Stepwise mutation of a minibinder against dTDP-4-dehydrorhamnose 3,5-epimerase

A loop phenylalanine, with a proline and a lysine close by in the chain, marks the site studied here on bacterial dTDP-4-dehydrorhamnose 3,5-epimerase. The binder was a helical protein of 69 residues. All structures and binding outcomes below were computed, and none was measured.

Target sequence: MTVKETKLKGCFIIEPQVFKDKRGYFVESYNQVAFNKALGLDINFVQDNESQSSKGVLRGLHYQLGEHAQAKLVRVLKGKVLDVVVDVRPKSVTFGEHFCVELSEANKKQLFVPKGFAHGFLVLQDHTIFSYKCDNFYNKASEAGIIYNDKDLDIDWQFAKEQLIISDKDLLLPSFKNAEL

Starting binder: QRELSAEELQKLSFDELYEYFRQMYEAARRAGDEAAEESVMSTAFRVMSFLGYPLADIRDALRRILEGR

Computed backbone of the complex, before any changes:
């Protein structure tokens, strides 16, 4: 597998090796020993989540506070997303910066999102299956987030506002300046 | 440096806010108190945001505090 650090400290793009023939493909999508060695980490993923969504669905930007913070390894099984992360660690040299990457069935790219990052994605294709591993469990009381269209972050979601499908809960998220950290 | 109240912090200039939080951060570092380090930095962000400073200026101030000016 190939590993490249993004402009955000501790956030990595992973490209697994894919073996193809006439029958289809094989990919070792996750190997804990190889992953931890390549990133210089000791991550133990304990929960896997999966969703299927329609084109235009936008989810985020989400994180969990305190000891319930989650690191994530995200990928797309079918379809395509624009994946977006924001560094919300006040002691980080990249605090308040964001990064966008396309994740798709075709490119097989994965993104490692450290603890202390807000995360969201825009579904670019109907019937997209989004999958991710977490190193910590869901905790409702520690949920936090940032509004997707925050003016200071100025994230380019690529779709016009009229194309977006966003939950009421996500539309009520605070601005970056008002977010809990 | 003693802790200032919300009313006292609101009266400081940006340069004075920077120096206040820099001193608080250095004290937390010398004490080896990692929780206090985090609290100082998140409080600095919250106060400077509340007072309406541009995000670029806030981020620069926080980075300078971390670098130990």
């Amino acid at each position: 597998m190939t590993v490249k650090e993004t402009k955000l400290k501790g956030c990595f793009i992973i490209e697994p090796q894919v073996f193809k023939d006439k029958r289809g493909y094989f990919v070792e999508s996750y190997n804990q020993v190889a992953f931890n060695k390549a990133l210089g980490l000791d991550i133990n993923f304990v929960q896997d989540n999966e969703s299927q969504s329609s084109k235009g669905v936008l989810r985020g930007l989400h994180y969990q506070l305190g000891e319930h913070a989650q690191a994530k390894l995200v990928r797309v099984l079918k379809g395509k997303v624009l994946d977006v992360v924001v560094d919300v660690r006040p002691k980080s040299v990249t605090f308040g910066e964001h990064f966008c990457v396309e994740l798709s069935e075709a490119n097989k790219k994965q993104l490692f999102v450290p603890k202390g990052f807000a995360h969201g994605f825009l579904v670019l294709q109907d019937h997209t299956i989004f999958s991710y591993k977490c190193d910590n469990f869901y905790n409702k009381a520690s949920e936090a987030g940032i509004i997707y269209n925050d003016k200071d972050l100025d994230i380019d979601w690529q779709f016009a506002k009229e194309q977006l499908i966003i939950s009421d809960k996500d539309l009520l998220l605070p601005s970056f300046k008002n977010a809990e950290l | 440096q003693r802790e200032l109240s919300a009313e006292e912090l609101q009266k400081l200039s940006f340069d004075e806010l920077y120096e206040y939080f820099r001193q608080m951060y250095e004290a937390a570092r010398r004490a080896g108190d990692e929780a206090a380090e985090e609290s100082v930095m998140s409080t600095a962000f919250r106060v400077m945001s509340f007072l309406g400073y541009p995000l670029a200026d806030i981020r620069d101030a926080l980075r300078r505090i971390l670098e130990g000016r």

The site comprised the target's Pro90 to Glu97 stretch, including that phenylalanine, Phe95, together with Asp152 and the segment from Phe176 to the terminal Leu181. The binder met it mainly through helices 3 and 4 and the loop between them. Each round mutated the best design so far, termed the reference, and was compared with it.

Round 1. Binder serine 42, which only grazed target Pro90 from helix 3, was mutated to arginine. Predicted binding improved greatly. Arg42 lay against target Leu181 and hydrogen-bonded to its backbone, suggesting that the long side chain reached an anchor unavailable to serine. The mutant became the reference.

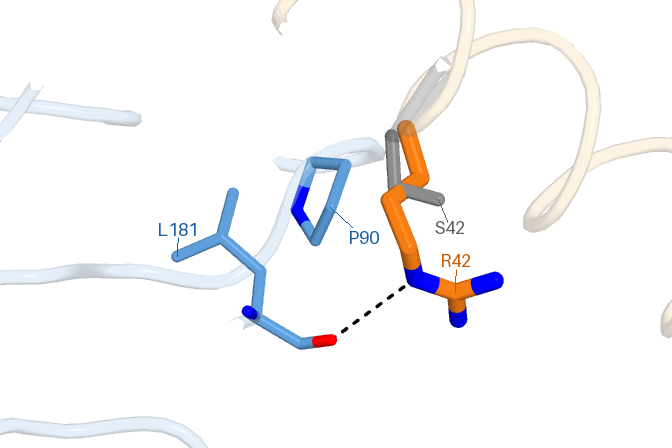
Serine 42 to arginine near target Pro90 and Leu181, with the old side chain in gray, the new one in orange and target residues in blue. Only one of the repeated predictions is pictured each time, with dashes for its possible hydrogen bonds; some don't hold up in repeat predictions, and the text doesn't count them.

Round 2. Binder arginine 59 in helix 4 was changed to tyrosine. The arginine had hydrogen-bonded to the backbone of target Phe95, rested on Gly96 and formed a salt bridge with Glu97. In the prediction, the change hurt binding badly. Tyr59 touched target Phe95, Gly96 and Phe176 but made neither polar bond, and binder Leu55 shifted from Phe176 to Lys177. The rigid ring may have crowded its neighbor without repaying the lost bonds. The reference was unchanged.

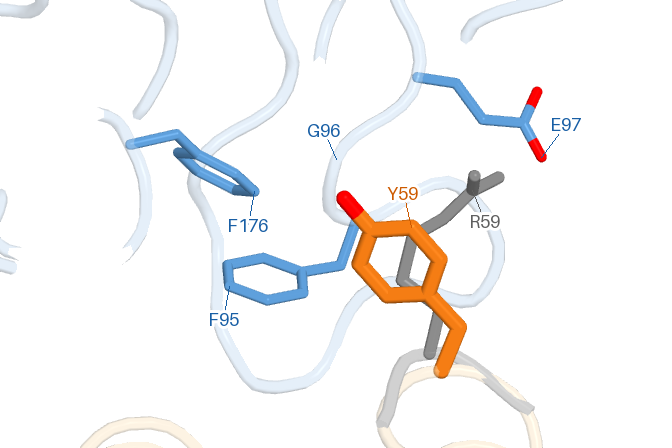
Arginine 59 to tyrosine beside target Phe95, Gly96, Glu97 and Phe176.

Round 3. Binder phenylalanine 50, a helix 3 residue with no persistent target contact, was mutated to lysine. The model estimated that this boosted binding. Lys50 made no lasting contact either, so the interface did not explain the gain, although lysine generally suits a solvent-facing position better than phenylalanine. The mutation was carried forward.

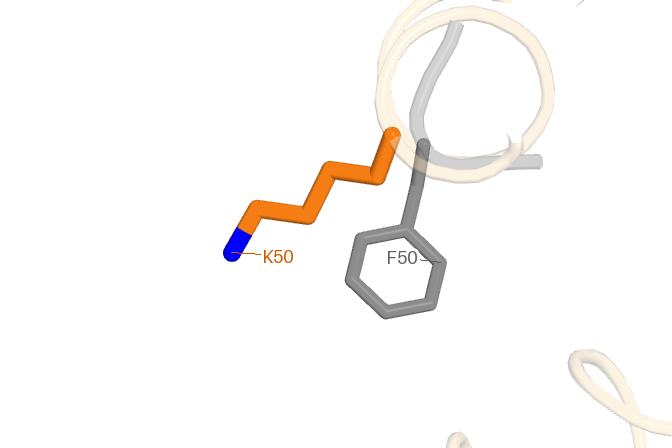
Phenylalanine 50 to lysine, with no target residue near enough to be drawn.

Round 4. Two binder mutations were combined, arginine 42 to serine and proline 54 to serine. Arg42 had held target Leu181, while Pro54, in the loop, only brushed Lys177. On this prediction, the pair would make binding weaker. Ser42 lost Leu181 and merely grazed Pro90, and Ser54 stayed as marginal as the proline. Given round 1, losing the arginine was the likely cause, though a contribution from Ser54 was not excluded. Neither mutation was kept.

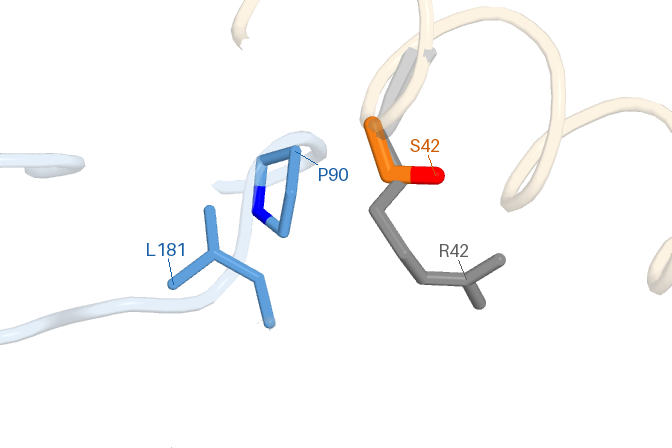
Arginine 42 to serine near target Pro90 and Leu181.

Round 5. Binder serine 49, which sat against target Lys177 from helix 3, was mutated to glutamine. Predicted binding got worse. Gln49 hydrogen-bonded to the backbone of target Lys177 and Ala179 and touched Asn178. However, binder Phe45 left Phe176 and Lys177 and picked up Pro90, and the backbone hydrogen bond between binder Tyr53 and Lys177 disappeared. The larger side chain apparently made its bonds by displacing better contacts, and serine was retained.

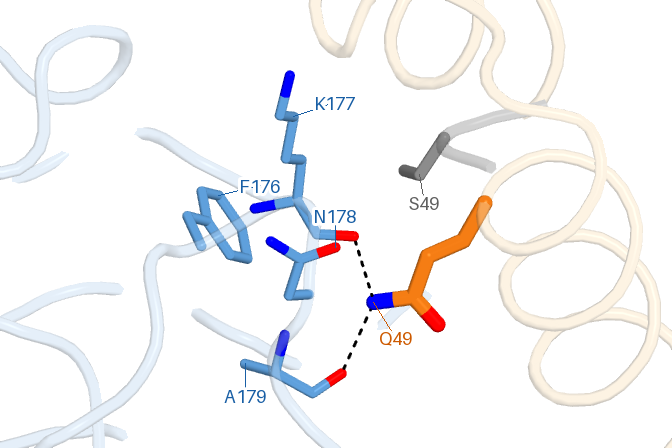
Serine 49 to glutamine beside target Phe176, Lys177, Asn178 and Ala179.

Round 6. Binder glutamate 37, the helix 3 salt-bridge partner of target Lys91, was changed to lysine. The reversal of charge seemed to hurt binding in the model. Lys37 scarcely reached Lys91, and binder Tyr25 also lost its contact with that residue. Repulsion between the two positive charges probably loosened this edge of the interface. Glutamate was retained.

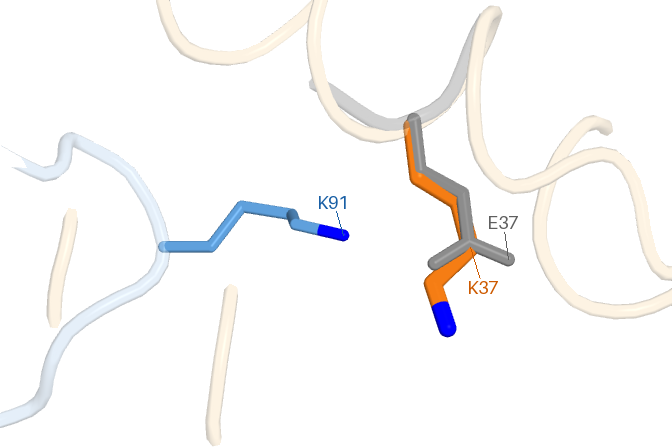
Glutamate 37 to lysine next to target Lys91.

Round 7. Binder arginine 42, which both touched and hydrogen-bonded to target Leu181, was mutated to phenylalanine. The model estimated that this diminished binding. Phe42 lay against Pro90 and Leu181 but had no donor for the backbone hydrogen bond. Together with the serine results, this implied that the position needed polar character as well as reach. Arginine stayed.

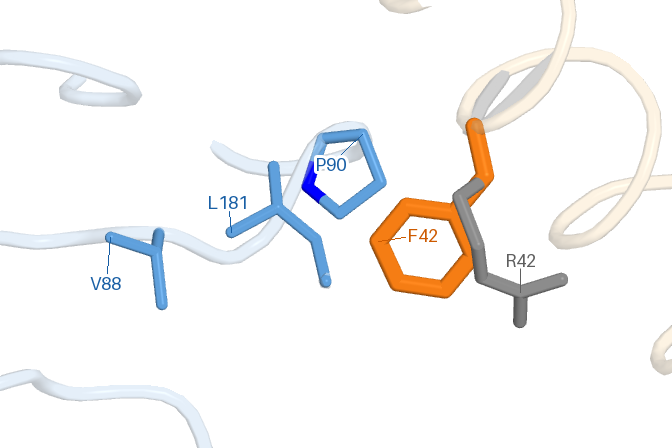
Arginine 42 to phenylalanine among target Val88, Pro90 and Leu181.

Round 8. Binder phenylalanine 45 to tyrosine was combined with leucine 55 to phenylalanine. Phe45, in helix 3, had contacted target Phe95, Phe176, Lys177 and Leu181, and Leu55, in helix 4, had contacted Asp152 and Phe176. Together the mutations were predicted to make binding weaker. Tyr45 kept Phe95 and Leu181 but now met Phe176 and Lys177 through hydrogen bonds to their backbone, while Phe55 added Gly96 to the leucine's contacts. A hydroxyl may have been costly in this largely nonpolar spot, but the two effects could not be separated. The pair was discarded.

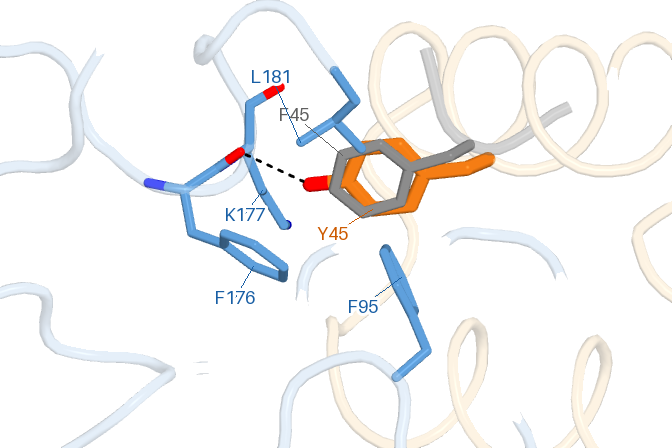
Phenylalanine 45 to tyrosine among target Phe95, Phe176, Lys177 and Leu181.

Round 9. Binder methionine 41, which lay across target Pro90 and Lys91 from helix 3, was mutated to arginine. Predicted binding became much worse, and the mutant could not be placed reliably on the target. No new contacts could be assigned, but a positive charge was plausibly ill suited to covering a proline next to a lysine. Methionine was retained.

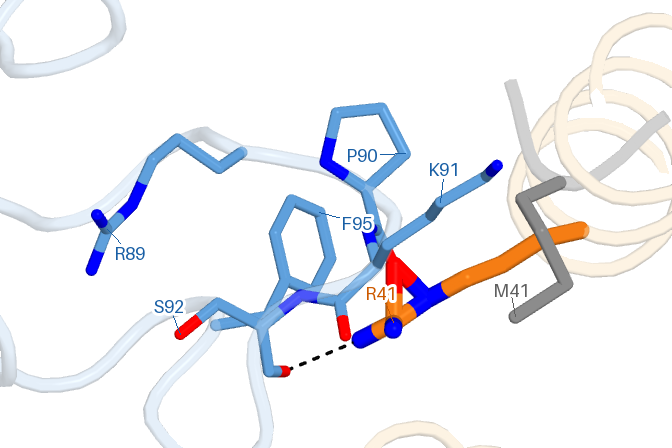
Methionine 41 to arginine by target Arg89, Pro90, Lys91, Ser92 and Phe95.

Round 10. Binder serine 49, in contact with target Lys177, was changed to aspartate. The change appeared to hurt computed binding severely. Asp49 did form a salt bridge with Lys177, and binder Arg46 gained hydrogen bonds to the backbone of Lys177 and Ala179, but Phe45 lost its contact with Lys177. As with glutamine, new polar bonds came with disturbed packing, which suggested that a small, neutral residue fitted best. The reference was unchanged.

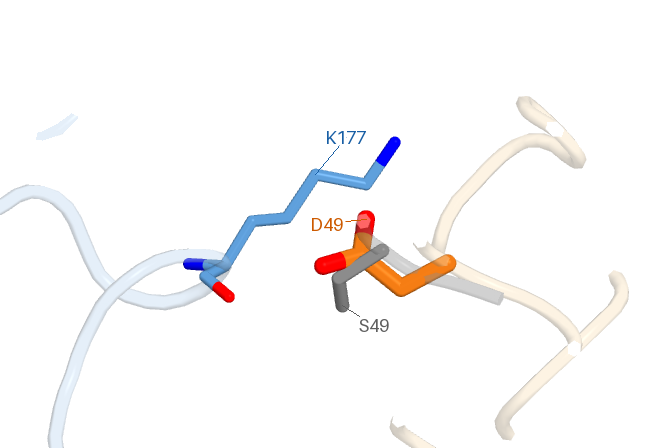
Serine 49 to aspartate next to target Lys177.

Round 11. Binder leucine 55 to phenylalanine was combined with arginine 59 to leucine. Leu55 had touched target Asp152 and Phe176, and Arg59 had bonded to the Phe95 backbone and to Glu97. The model estimated that the pair boosted binding. Phe55 reached Asp152, Phe176 and Lys177, while Leu59 rested on Phe95 and Gly96 without either polar bond. Elsewhere, binder Glu38 and Arg42 gained Pro90, and Tyr25 and Met41 lost Lys91. The two new side chains may have formed a well-fitting hydrophobic surface, though neither could be credited alone. The arginine's bonds were evidently dispensable here, pointing to poor fit as part of tyrosine's problem in round 2. The double mutant became the reference.

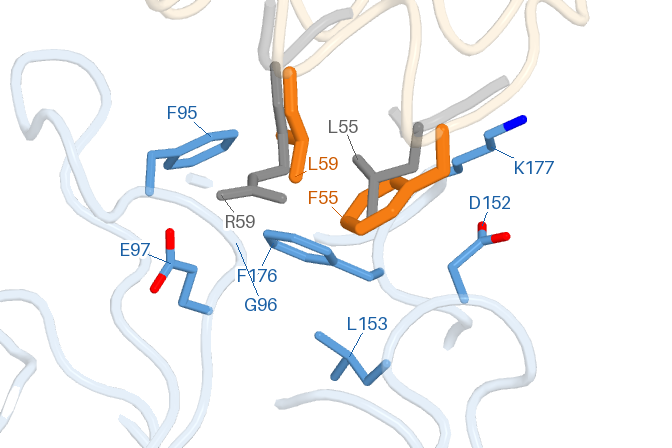
Leucine 55 to phenylalanine and arginine 59 to leucine, with target Phe95, Gly96, Glu97, Asp152, Phe176 and Lys177.

Round 12. Binder phenylalanine 55, which spanned target Asp152, Phe176 and Lys177, was mutated to proline. On this prediction, binding would be far weaker. Pro55 kept only Asp152, and the backbone hydrogen bond from binder Tyr53 to Lys177 was lost. Proline was probably too short to reach Phe176 and may also have altered the adjoining loop. Phenylalanine was retained.

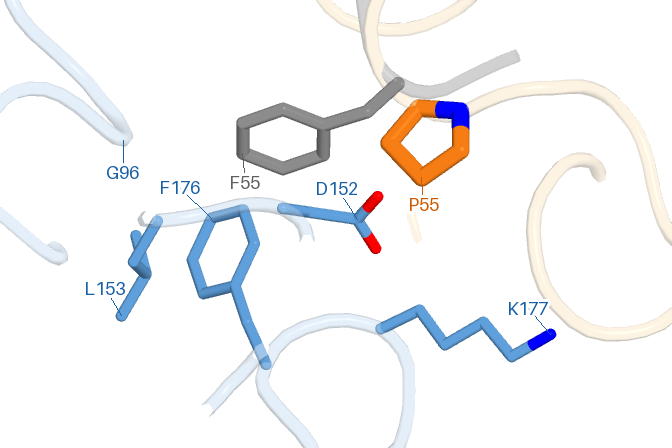
Phenylalanine 55 to proline near target Asp152, Phe176 and Lys177.

Round 13. Binder proline 54 to glutamate was paired with aspartate 60 to glutamate. Pro54 had only skimmed target Lys177, and Asp60, in helix 4, had no stable target contact. Predicted binding stayed about where it was. Glu54 formed no salt bridge with Lys177 and Glu60 remained out of contact, although binder Phe55 picked up Gly96. Both positions seemed peripheral, and the reference was kept.

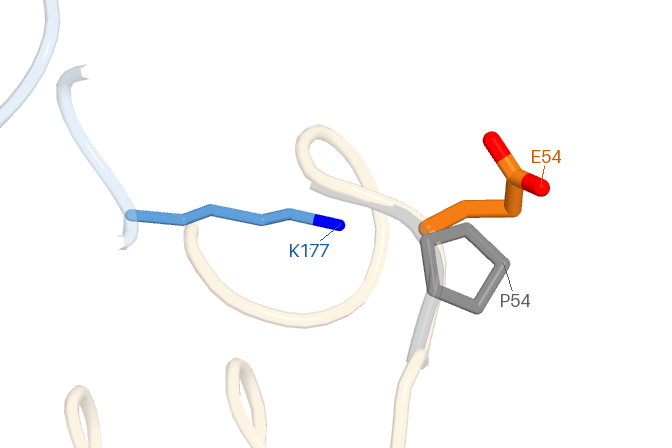
Proline 54 to glutamate near target Lys177.

Round 14. Binder phenylalanine 55, lying against target Asp152, Phe176 and Lys177, was changed to glutamate. In the model this hurt binding greatly, leaving no trustworthy bound arrangement. A carboxylate here would presumably have faced the like charge of Asp152 while depriving Phe176 of a nonpolar partner. The mutation was dropped.

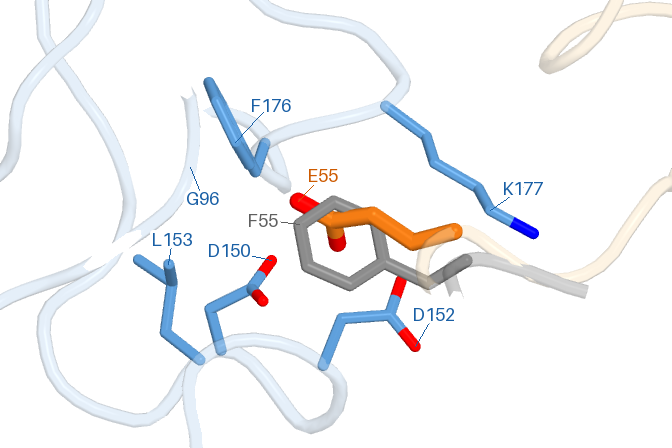
Phenylalanine 55 to glutamate, overlaid on the earlier design's pose, near target Asp150, Asp152, Phe176 and Lys177.

Round 15. Binder serine 49 to aspartate was combined with phenylalanine 55 to histidine. Both original residues had touched target Lys177, and Phe55 also Asp152 and Phe176. The model estimated that the pair sharply diminished binding. Asp49 touched Lys177 without a salt bridge, His55 kept only Asp152 and Phe176, and the Tyr53 backbone bond was lost, although binder Arg46 gained one to target Ala179. Aspartate alone had been very unfavorable in round 10, so the share due to histidine remained uncertain. Neither mutation was kept.

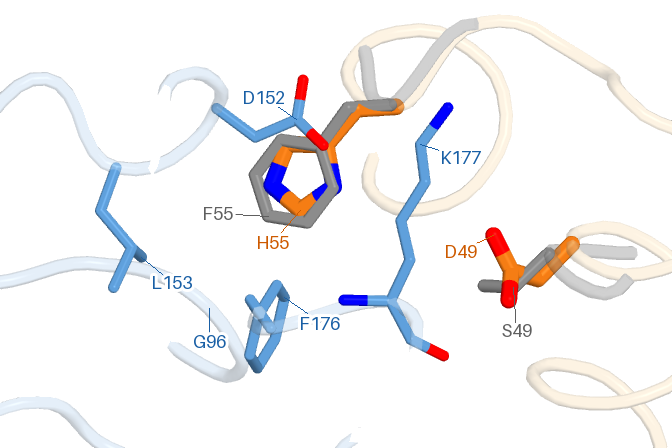
Phenylalanine 55 to histidine and serine 49 to aspartate, with target Asp152, Phe176 and Lys177.

The best design overall was that of round 11, carrying serine 42 to arginine, phenylalanine 50 to lysine, leucine 55 to phenylalanine and arginine 59 to leucine. Its interface was modelled with confidence, and it was predicted to bind far better than the starting design.

Final binder: QRELSAEELQKLSFDELYEYFRQMYEAARRAGDEAAEESVMRTAFRVMSKLGYPFADILDALRRILEGR

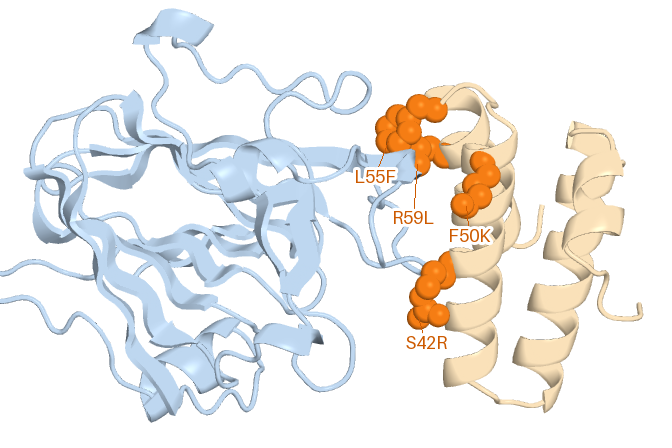
The final complex, with the target in pale blue, the binder in pale orange and side chains that differ from the start as orange spheres.

The predictions favored a hydrophobic center, with binder Phe45, Phe55, Leu59 and Leu62 covering target Phe95 and Phe176, and Met41 covering Pro90. Around it, they favored an acid at binder position 37 for target Lys91, and an arginine at 42 long enough to hydrogen-bond to the Leu181 backbone. A small, neutral serine suited position 49, with the Tyr53 backbone bond to target Lys177 intact, and lysine was preferred to phenylalanine at the noncontacting position 50. They disfavored positive charge at 37 or 41, serine or phenylalanine at 42, glutamine or aspartate at 49, proline or glutamate at 55, and tyrosine at 59. New polar bonds that disturbed the packing of Phe45 were not predicted to pay for themselves.